The target is an archaeal metal-dependent transcriptional regulator: MKEQLTLTRRERDCVVAIREKGSAEFPIRLAEIAKIMGLKPPTVIEILKRLESKGLVTREKGMVVLTDSGKESYNYIVNCHRILETIFVDSGIDLDEACREVSAFDYMIDADSAMKLSAFVGKPTSCPHGKPIIYG

We start from this antibody Fv, its heavy (H:) and light (L:) chains each numbered sequentially: VH: QVQLVQSGAEVKKPGASVKVSCKAFGYNFLRHRLHWVRQAPGQGLEWVGWIGPLFGLTNYAQKFQGRVTMTRDTSISTAYMELSRLRSDDTAVYYCARFRVANYARGDRDYWGQGTMVTVSS VL: DIQMTQSPSSVSASVGDRVTIACRASQSLYALLNWYQQRPGKAPQLLIYAVSNLQSGVPSRFSGSGSGTDFTLTINSLQPEDFATYYCQQSKRSPWTFGGGTKLEIK

A model of the two together, with the target as the first chain:
């Protein structure tokens, strides 16, 4: 059974920033992560050390990429986010507010719980942003 | 079957208030927001706001803030919209509506009241 | 507020024609754009939700497309019952706003 890693909010935000702003061809720099997150470089370094100890990132000469495990964590977070965001918008919450509120806790939701919520709302295949929800 | 039934047409003078009712049938009134949308004669649709029946929470378009009050009576599954300090450009048909809330649920749909004509004239 | 601009404001067309109606938003709506049909003297009816999904009971001659700020409703092979007014509507942010409407009239 694959263990679901526990992340903090800052670790969650960092994983998302690395995947969405960097690529294998153009890895993201520490300074860019700090700018995106609104944090000072020493704070970002501590977050990256924790992510590295969890096997989620690698760092080389100031460049940061996700490992395969980091990409798996990202995919789980994003799919959970998209399911929850759909529920919030369907409940009448404005999209930007839904996105902000869901980001505060999407990393805390167990995979089994996210699947049950998805089934309850009709197993949507895309979110209000038009992004795919991948179930498998 | 879901139905929204509104109160009858109203004629008012400028400066008066009007209160339109919307009675809900065929669903759990507490579980769905009710929206109000108006349409002046020959014009387009304009969103006024919504009320959530469970807690009575409201959200009004800024244009109507300070003049509109939305309430409900949960014992009779009825929502109300009151518009005060009426002027001639408030003349419109006022609809209540339950909008499709489950964008990905296959059986959901909109339900609209029949509309209430409010005429404001001197 | 999100401004919604529809064009044209009216269209004169014949049964069997293909008609397109454009809707432009002042900011990206992502997937939160809907289309309504309103026949004279009647309440609006939901036609298409989330850009391109047909509401149950809507004929397949209707289709929606677009992304970002630019959206289109297309009616293929117009029927007599399609002569009505059409509105786009955004549900991304309060206040929800409608386009100004496009009146489709028989030629």

Every structure and binding outcome here is a prediction from a modelled interface, not a measurement.

## Round 1

We begin with L:Y30W and L:R93Y, and the pair comes out behind the starting design, our baseline, in the prediction. L:Y30 had rested against the target's L95 and H129 (target residues carry no prefix), while L:R93 touched D94 and formed a salt bridge with D96. Tyrosine cannot supply that charge, but the variant has no reliable pose, so we cannot blame either mutation.

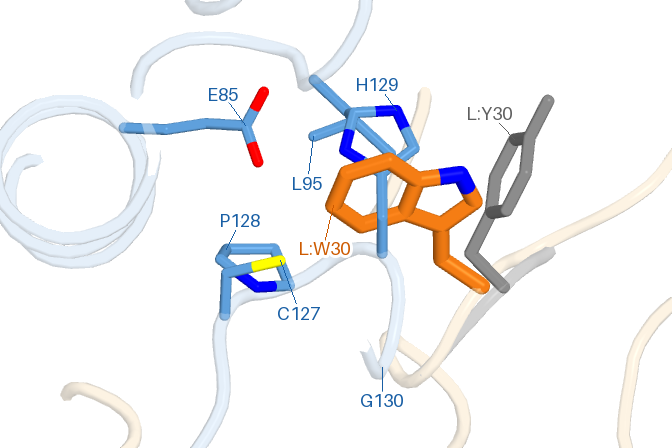
L:Y30W overlaid on the baseline pose, with the old side chain gray, the new one orange and target residues, including L95 and H129, blue. In every panel, a dashed line is a polar contact in that particular model; only those that persist from model to model count as bonds in the text.

## Round 2

Next is H:V101N alone, and computed binding goes down. The valine lay against the target's D90. Asparagine may fit there less well or alter the loop, though the new complex is too uncertain to tell.

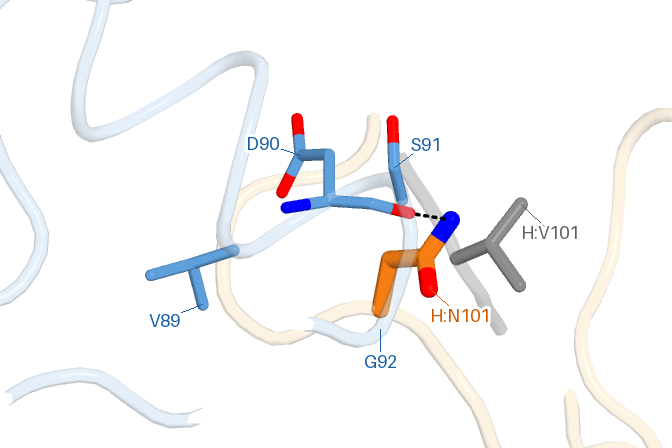
H:V101N beside target V89, D90 and S91.

## Round 3

Together, H:N103D and L:A31H are predicted to impair binding. The original residues made backbone hydrogen bonds to D90 and P128, respectively. We have no dependable new contacts, but one plausible cost is placing an aspartate near the already negative D90.

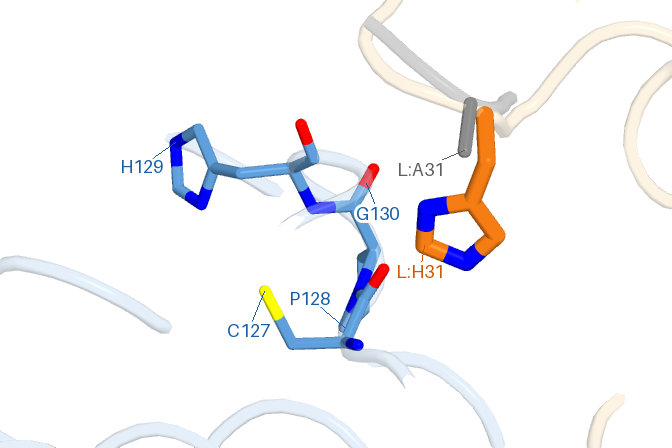
L:A31H overlaid on the baseline pose near target P128 and H129.

## Round 4

With L:L32F, L:R93P and L:S94T, the antibody is predicted to bind worse. The leucine sat against a hydrophobic patch of V89, L95 and P128, the arginine paired with D96, and the serine hydrogen-bonded to D94. Phenylalanine might crowd the patch, or proline distort the loop; no trustworthy pose lets us check.

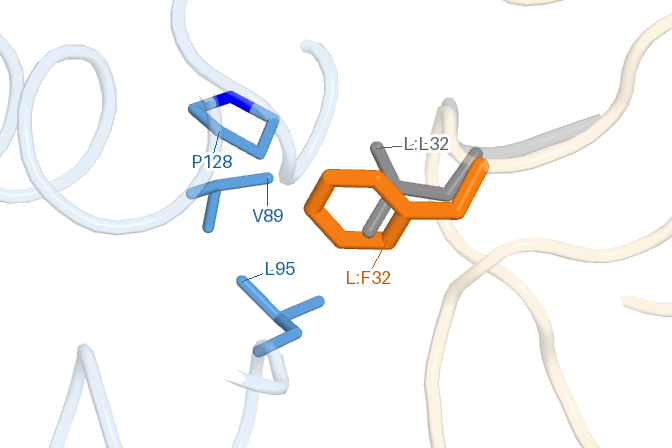
L:L32F overlaid on the baseline pose near target V89, L95 and P128.

## Round 5

Now take H:R33E, H:Y104D and L:L32V: computed binding falls. Previously, H:R33 bonded to the backbone of G92, H:Y104 touched P124, and L:L32 covered the hydrophobic patch. The variant cannot be placed with confidence, but added negative charge may be unwelcome at a site containing D90, D94 and D96.

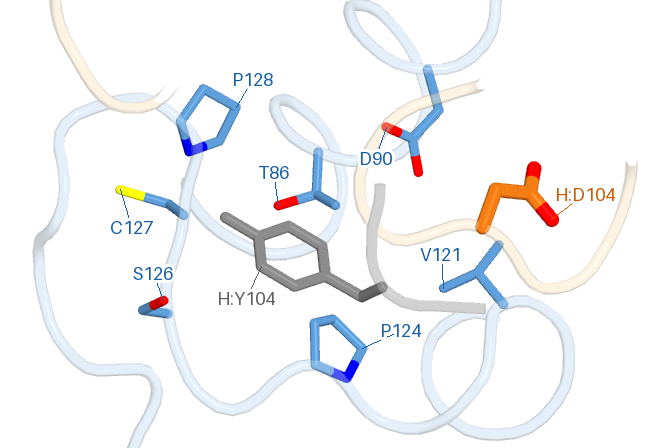
H:Y104D overlaid on the baseline pose near target D90 and P124.

## Round 6

H:Y104K with L:Y30M comes out behind in the prediction. Flexible chains replace the rings that met P124 on the heavy side and L95 and H129 on the light side. Losing those flat surfaces could matter, although the new arrangement is unresolved.

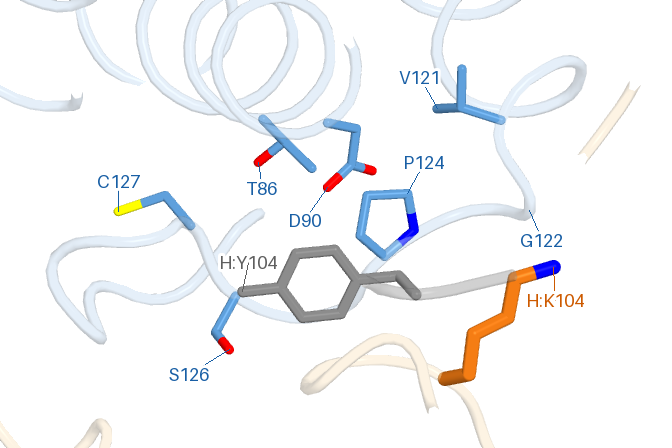
H:Y104K with target D90, V121 and P124.

## Round 7

Combining H:A102K and L:K92Y is predicted to impair binding. The alanine only grazed D90, while the lysine leaned on L95 and shared a backbone hydrogen bond with it. Lacking a credible new pose, we cannot explain this from contacts.

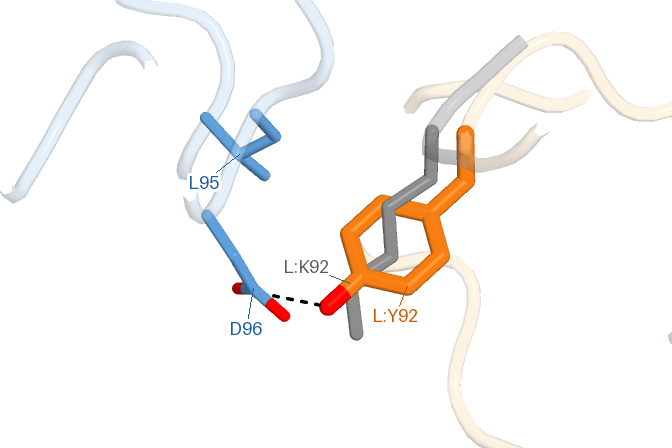
L:K92Y beside target L95 and D96.

## Round 8

We move to H:Y104I, L:A31K and L:R93K, and computed binding drops. The old side chains met P124, P128, and D94 and D96, respectively. Lysine may be awkward where the small L:A31 approached the target's backbone, but the pose is uncertain and the mutations cannot be separated.

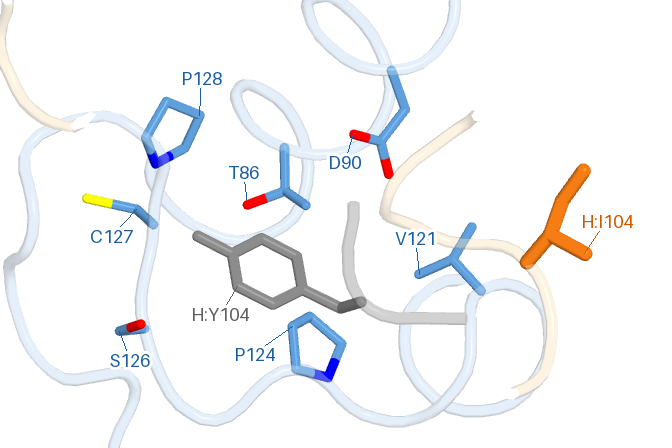
H:Y104I overlaid on the baseline pose near target D90, V121 and P124.

## Round 9

A variant carrying H:R33T, H:N103R and L:A31M is predicted to bind worse, so the start remains our baseline. These positions had hydrogen-bonded to G92, D90 and P128, respectively. Threonine probably lacks the reach for arginine's bond, though no firm pose emerges to confirm it.

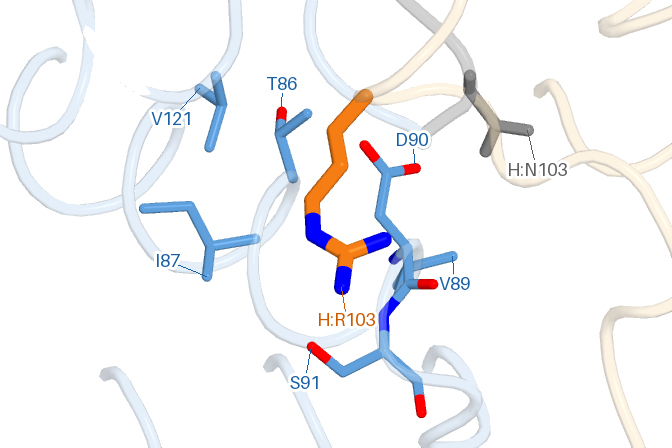
H:N103R overlaid on the baseline pose near target D90 and V121.

## Round 10

The single mutation H:Y104P is predicted to improve binding, and it enters the baseline. Tyrosine's contact with P124 disappears, and proline makes no lasting contact of its own.

So look at the neighbours. H:R33 switches its hydrogen bond from the backbone of G92 to that of D90, the H:A102 backbone bonds to D90, and H:N103 meets V121. Proline restricts backbone geometry, so we can infer that it helps indirectly here, by reshaping the loop.

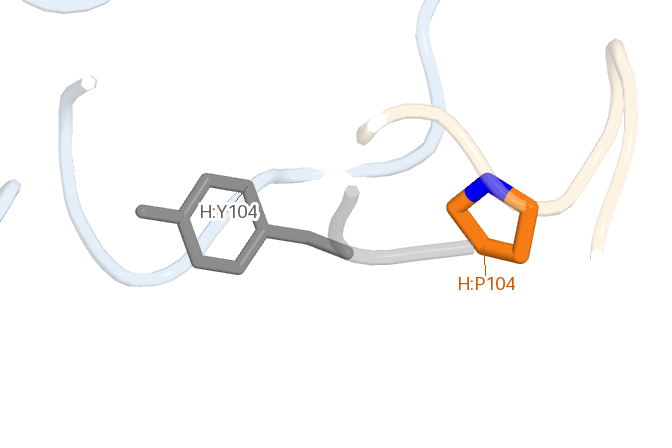
H:Y104P, with the old binder overlaid on the new pose and no target residue near enough to draw.

## Round 11

Add H:V101R, H:A102K and L:Y30R, and computed binding goes down sharply. In the baseline, H:V101 and H:A102 engage D90, and L:Y30 lies against L95 and H129. Long, positive side chains may crowd the heavy loop or substitute poorly for the ring, but the modelled complex is too unsure to say.

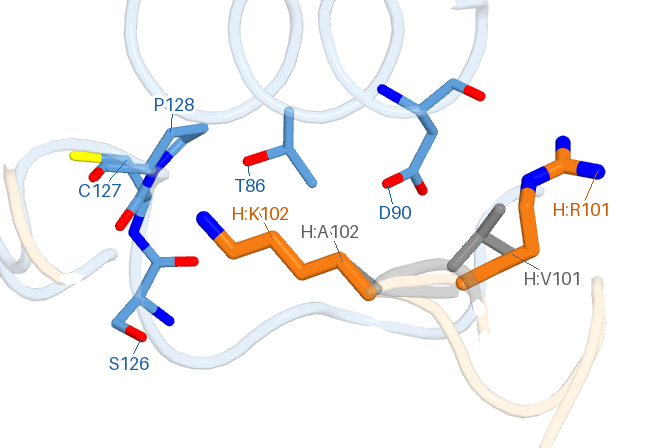
H:V101R and H:A102K overlaid on the baseline pose near target T86, D90 and P128.

## Round 12

H:V101R, H:P104I and L:R93K together come out far ahead in the prediction, and all are carried forward. Arginine keeps valine's contact with D90, lysine keeps the contact with D94, and isoleucine brushes T125 and S126. Elsewhere, H:W50 settles against G92 while H:N103 leaves V121.

These modest shifts do not explain so large a gain. Notice, too, that each new residue appeared in a losing combination, in round 8 or 11. A group's result does not tell us the worth of each member.

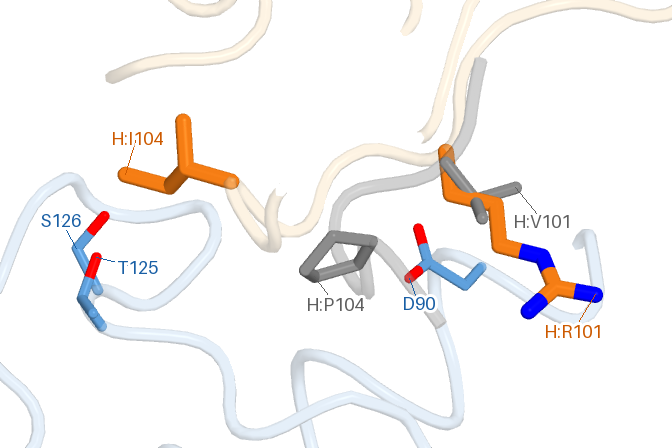
H:P104I and H:V101R near target D90, T125 and S126, with the old binder overlaid on the new pose.

## Round 13

With H:R33L and H:I104Y, computed binding goes up, giving us a new baseline. Leucine gives up arginine's hydrogen bond to the D90 backbone and only skims D90, S91 and G92. The restored tyrosine, however, hydrogen-bonds to D90 and nestles against it and the stretch from V121 to P124. Next door, H:N103 gains hydrogen bonds to T125 and S126.

A broad ring tipped with a hydroxyl suits this surface, and it does much more here than it did at the start. That suggests its value depends on its surroundings, though the credit belongs to the pair.

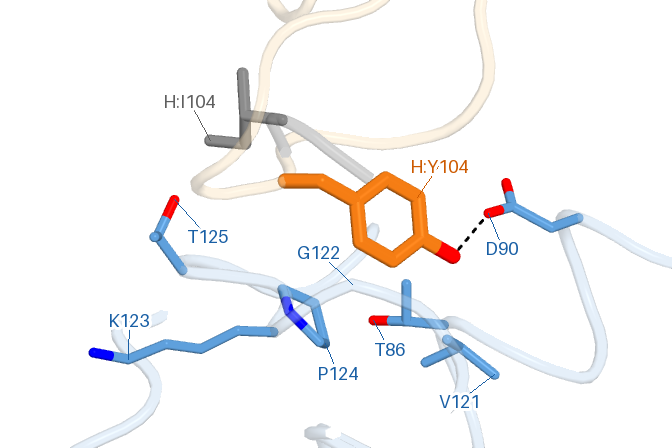
H:I104Y with target D90 and V121 through T125.

## Round 14

H:A102Y, H:Y104M and L:A31Y yield a design predicted to bind far worse. The new tyrosines do add contacts: H:Y102 with C127 and P128, and L:Y31 with H129 and G130. But methionine retains only V121 and loses the hydrogen bond to D90, while the backbone bonds from H:N103 to T125 and H:A105 to K123 vanish. Apparently the extra packing cannot make up for that network.

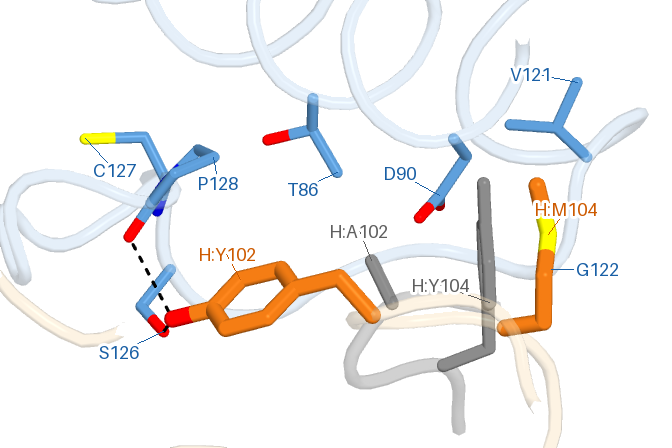
H:Y104M and H:A102Y near target D90, V121 and C127, with the old binder overlaid on the new pose.

## Round 15

The light-chain mutations L:K93R and L:S94G come out behind in the prediction. Arginine touches D94 just as lysine did. Glycine preserves the backbone hydrogen bond to D94 but loses the one from serine's hydroxyl. That loss is the likelier cause, although neither mutation is tested alone.

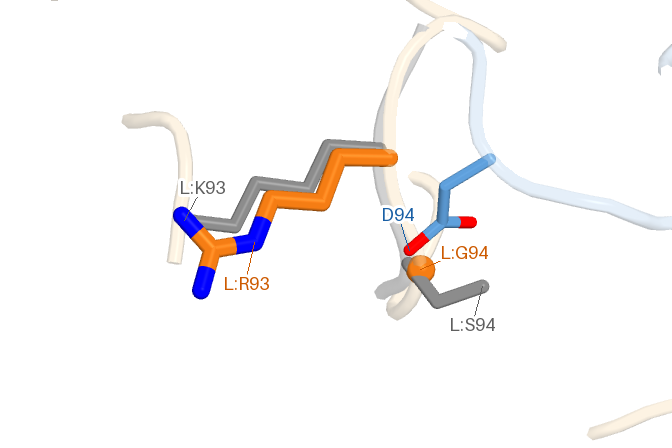
L:S94G and L:K93R beside target D94.

## Round 16

Pairing H:L33W with L:L32D is predicted to impair binding greatly. H:L33 had sat lightly by D90, S91 and G92, and L:L32 pressed against L95 and P128. No convincing pose results. Tryptophan may be too bulky, and aspartate would put a charge against a hydrophobic surface.

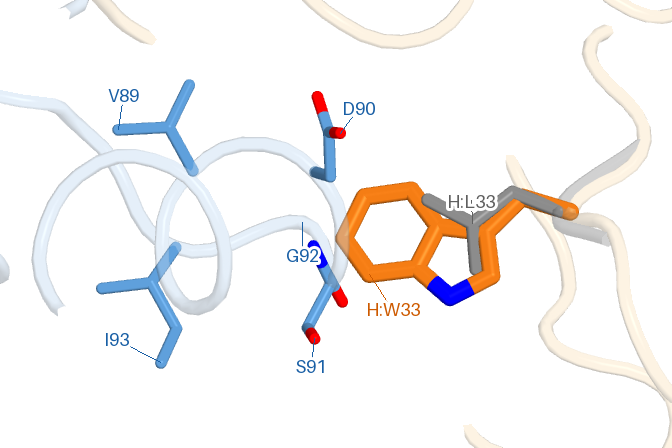
H:L33W overlaid on the baseline pose near target D90, S91 and G92.

## What the target wants

The best design is the one from round 13, predicted to bind far better than the start. Its net mutations are H:R33L, H:V101R and L:R93K: VH: QVQLVQSGAEVKKPGASVKVSCKAFGYNFLRHLLHWVRQAPGQGLEWVGWIGPLFGLTNYAQKFQGRVTMTRDTSISTAYMELSRLRSDDTAVYYCARFRRANYARGDRDYWGQGTMVTVSS VL: DIQMTQSPSSVSASVGDRVTIACRASQSLYALLNWYQQRPGKAPQLLIYAVSNLQSGVPSRFSGSGSGTDFTLTINSLQPEDFATYYCQQSKKSPWTFGGGTKLEIK

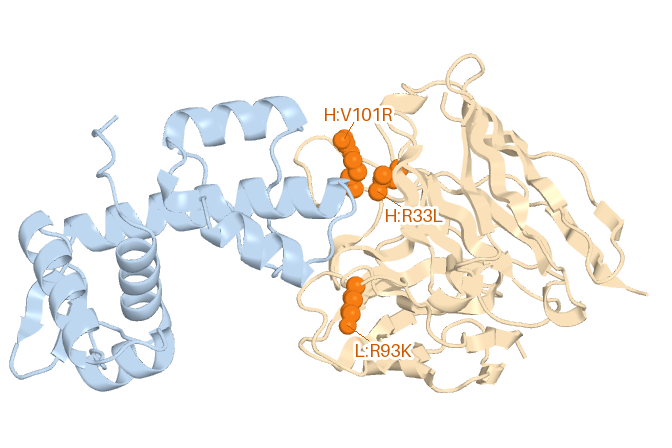
The final complex, with the target pale blue, the binder pale orange and side chains that differ from the start as orange spheres.

On the heavy chain, the predictions favor a loop that engages both D90 and the stretch from V121 to S126. In this design, that means arginine at H:101 against D90, a small alanine at H:102, and tyrosine at H:104 to pack and hydrogen-bond, flanked by bonds from H:N103 and H:A105. H:W50 covers G92, and leucine suffices at H:33.

On the light chain, they favor aromatic L:Y30 and hydrophobic L:L32 around L95, P128 and H129, with backbone bonds from L:A31 and L:K92. The target's D94 is met by L:K93 and the hydroxyl of L:S94.

They disfavor asparagine at H:101, as well as combinations that introduce acidic residues, enlarge H:A102 or L:A31, or remove the hydroxyls of H:Y104 or L:S94 from the final interface. Most of those mutations came in groups, so treat each as a lead to test on its own.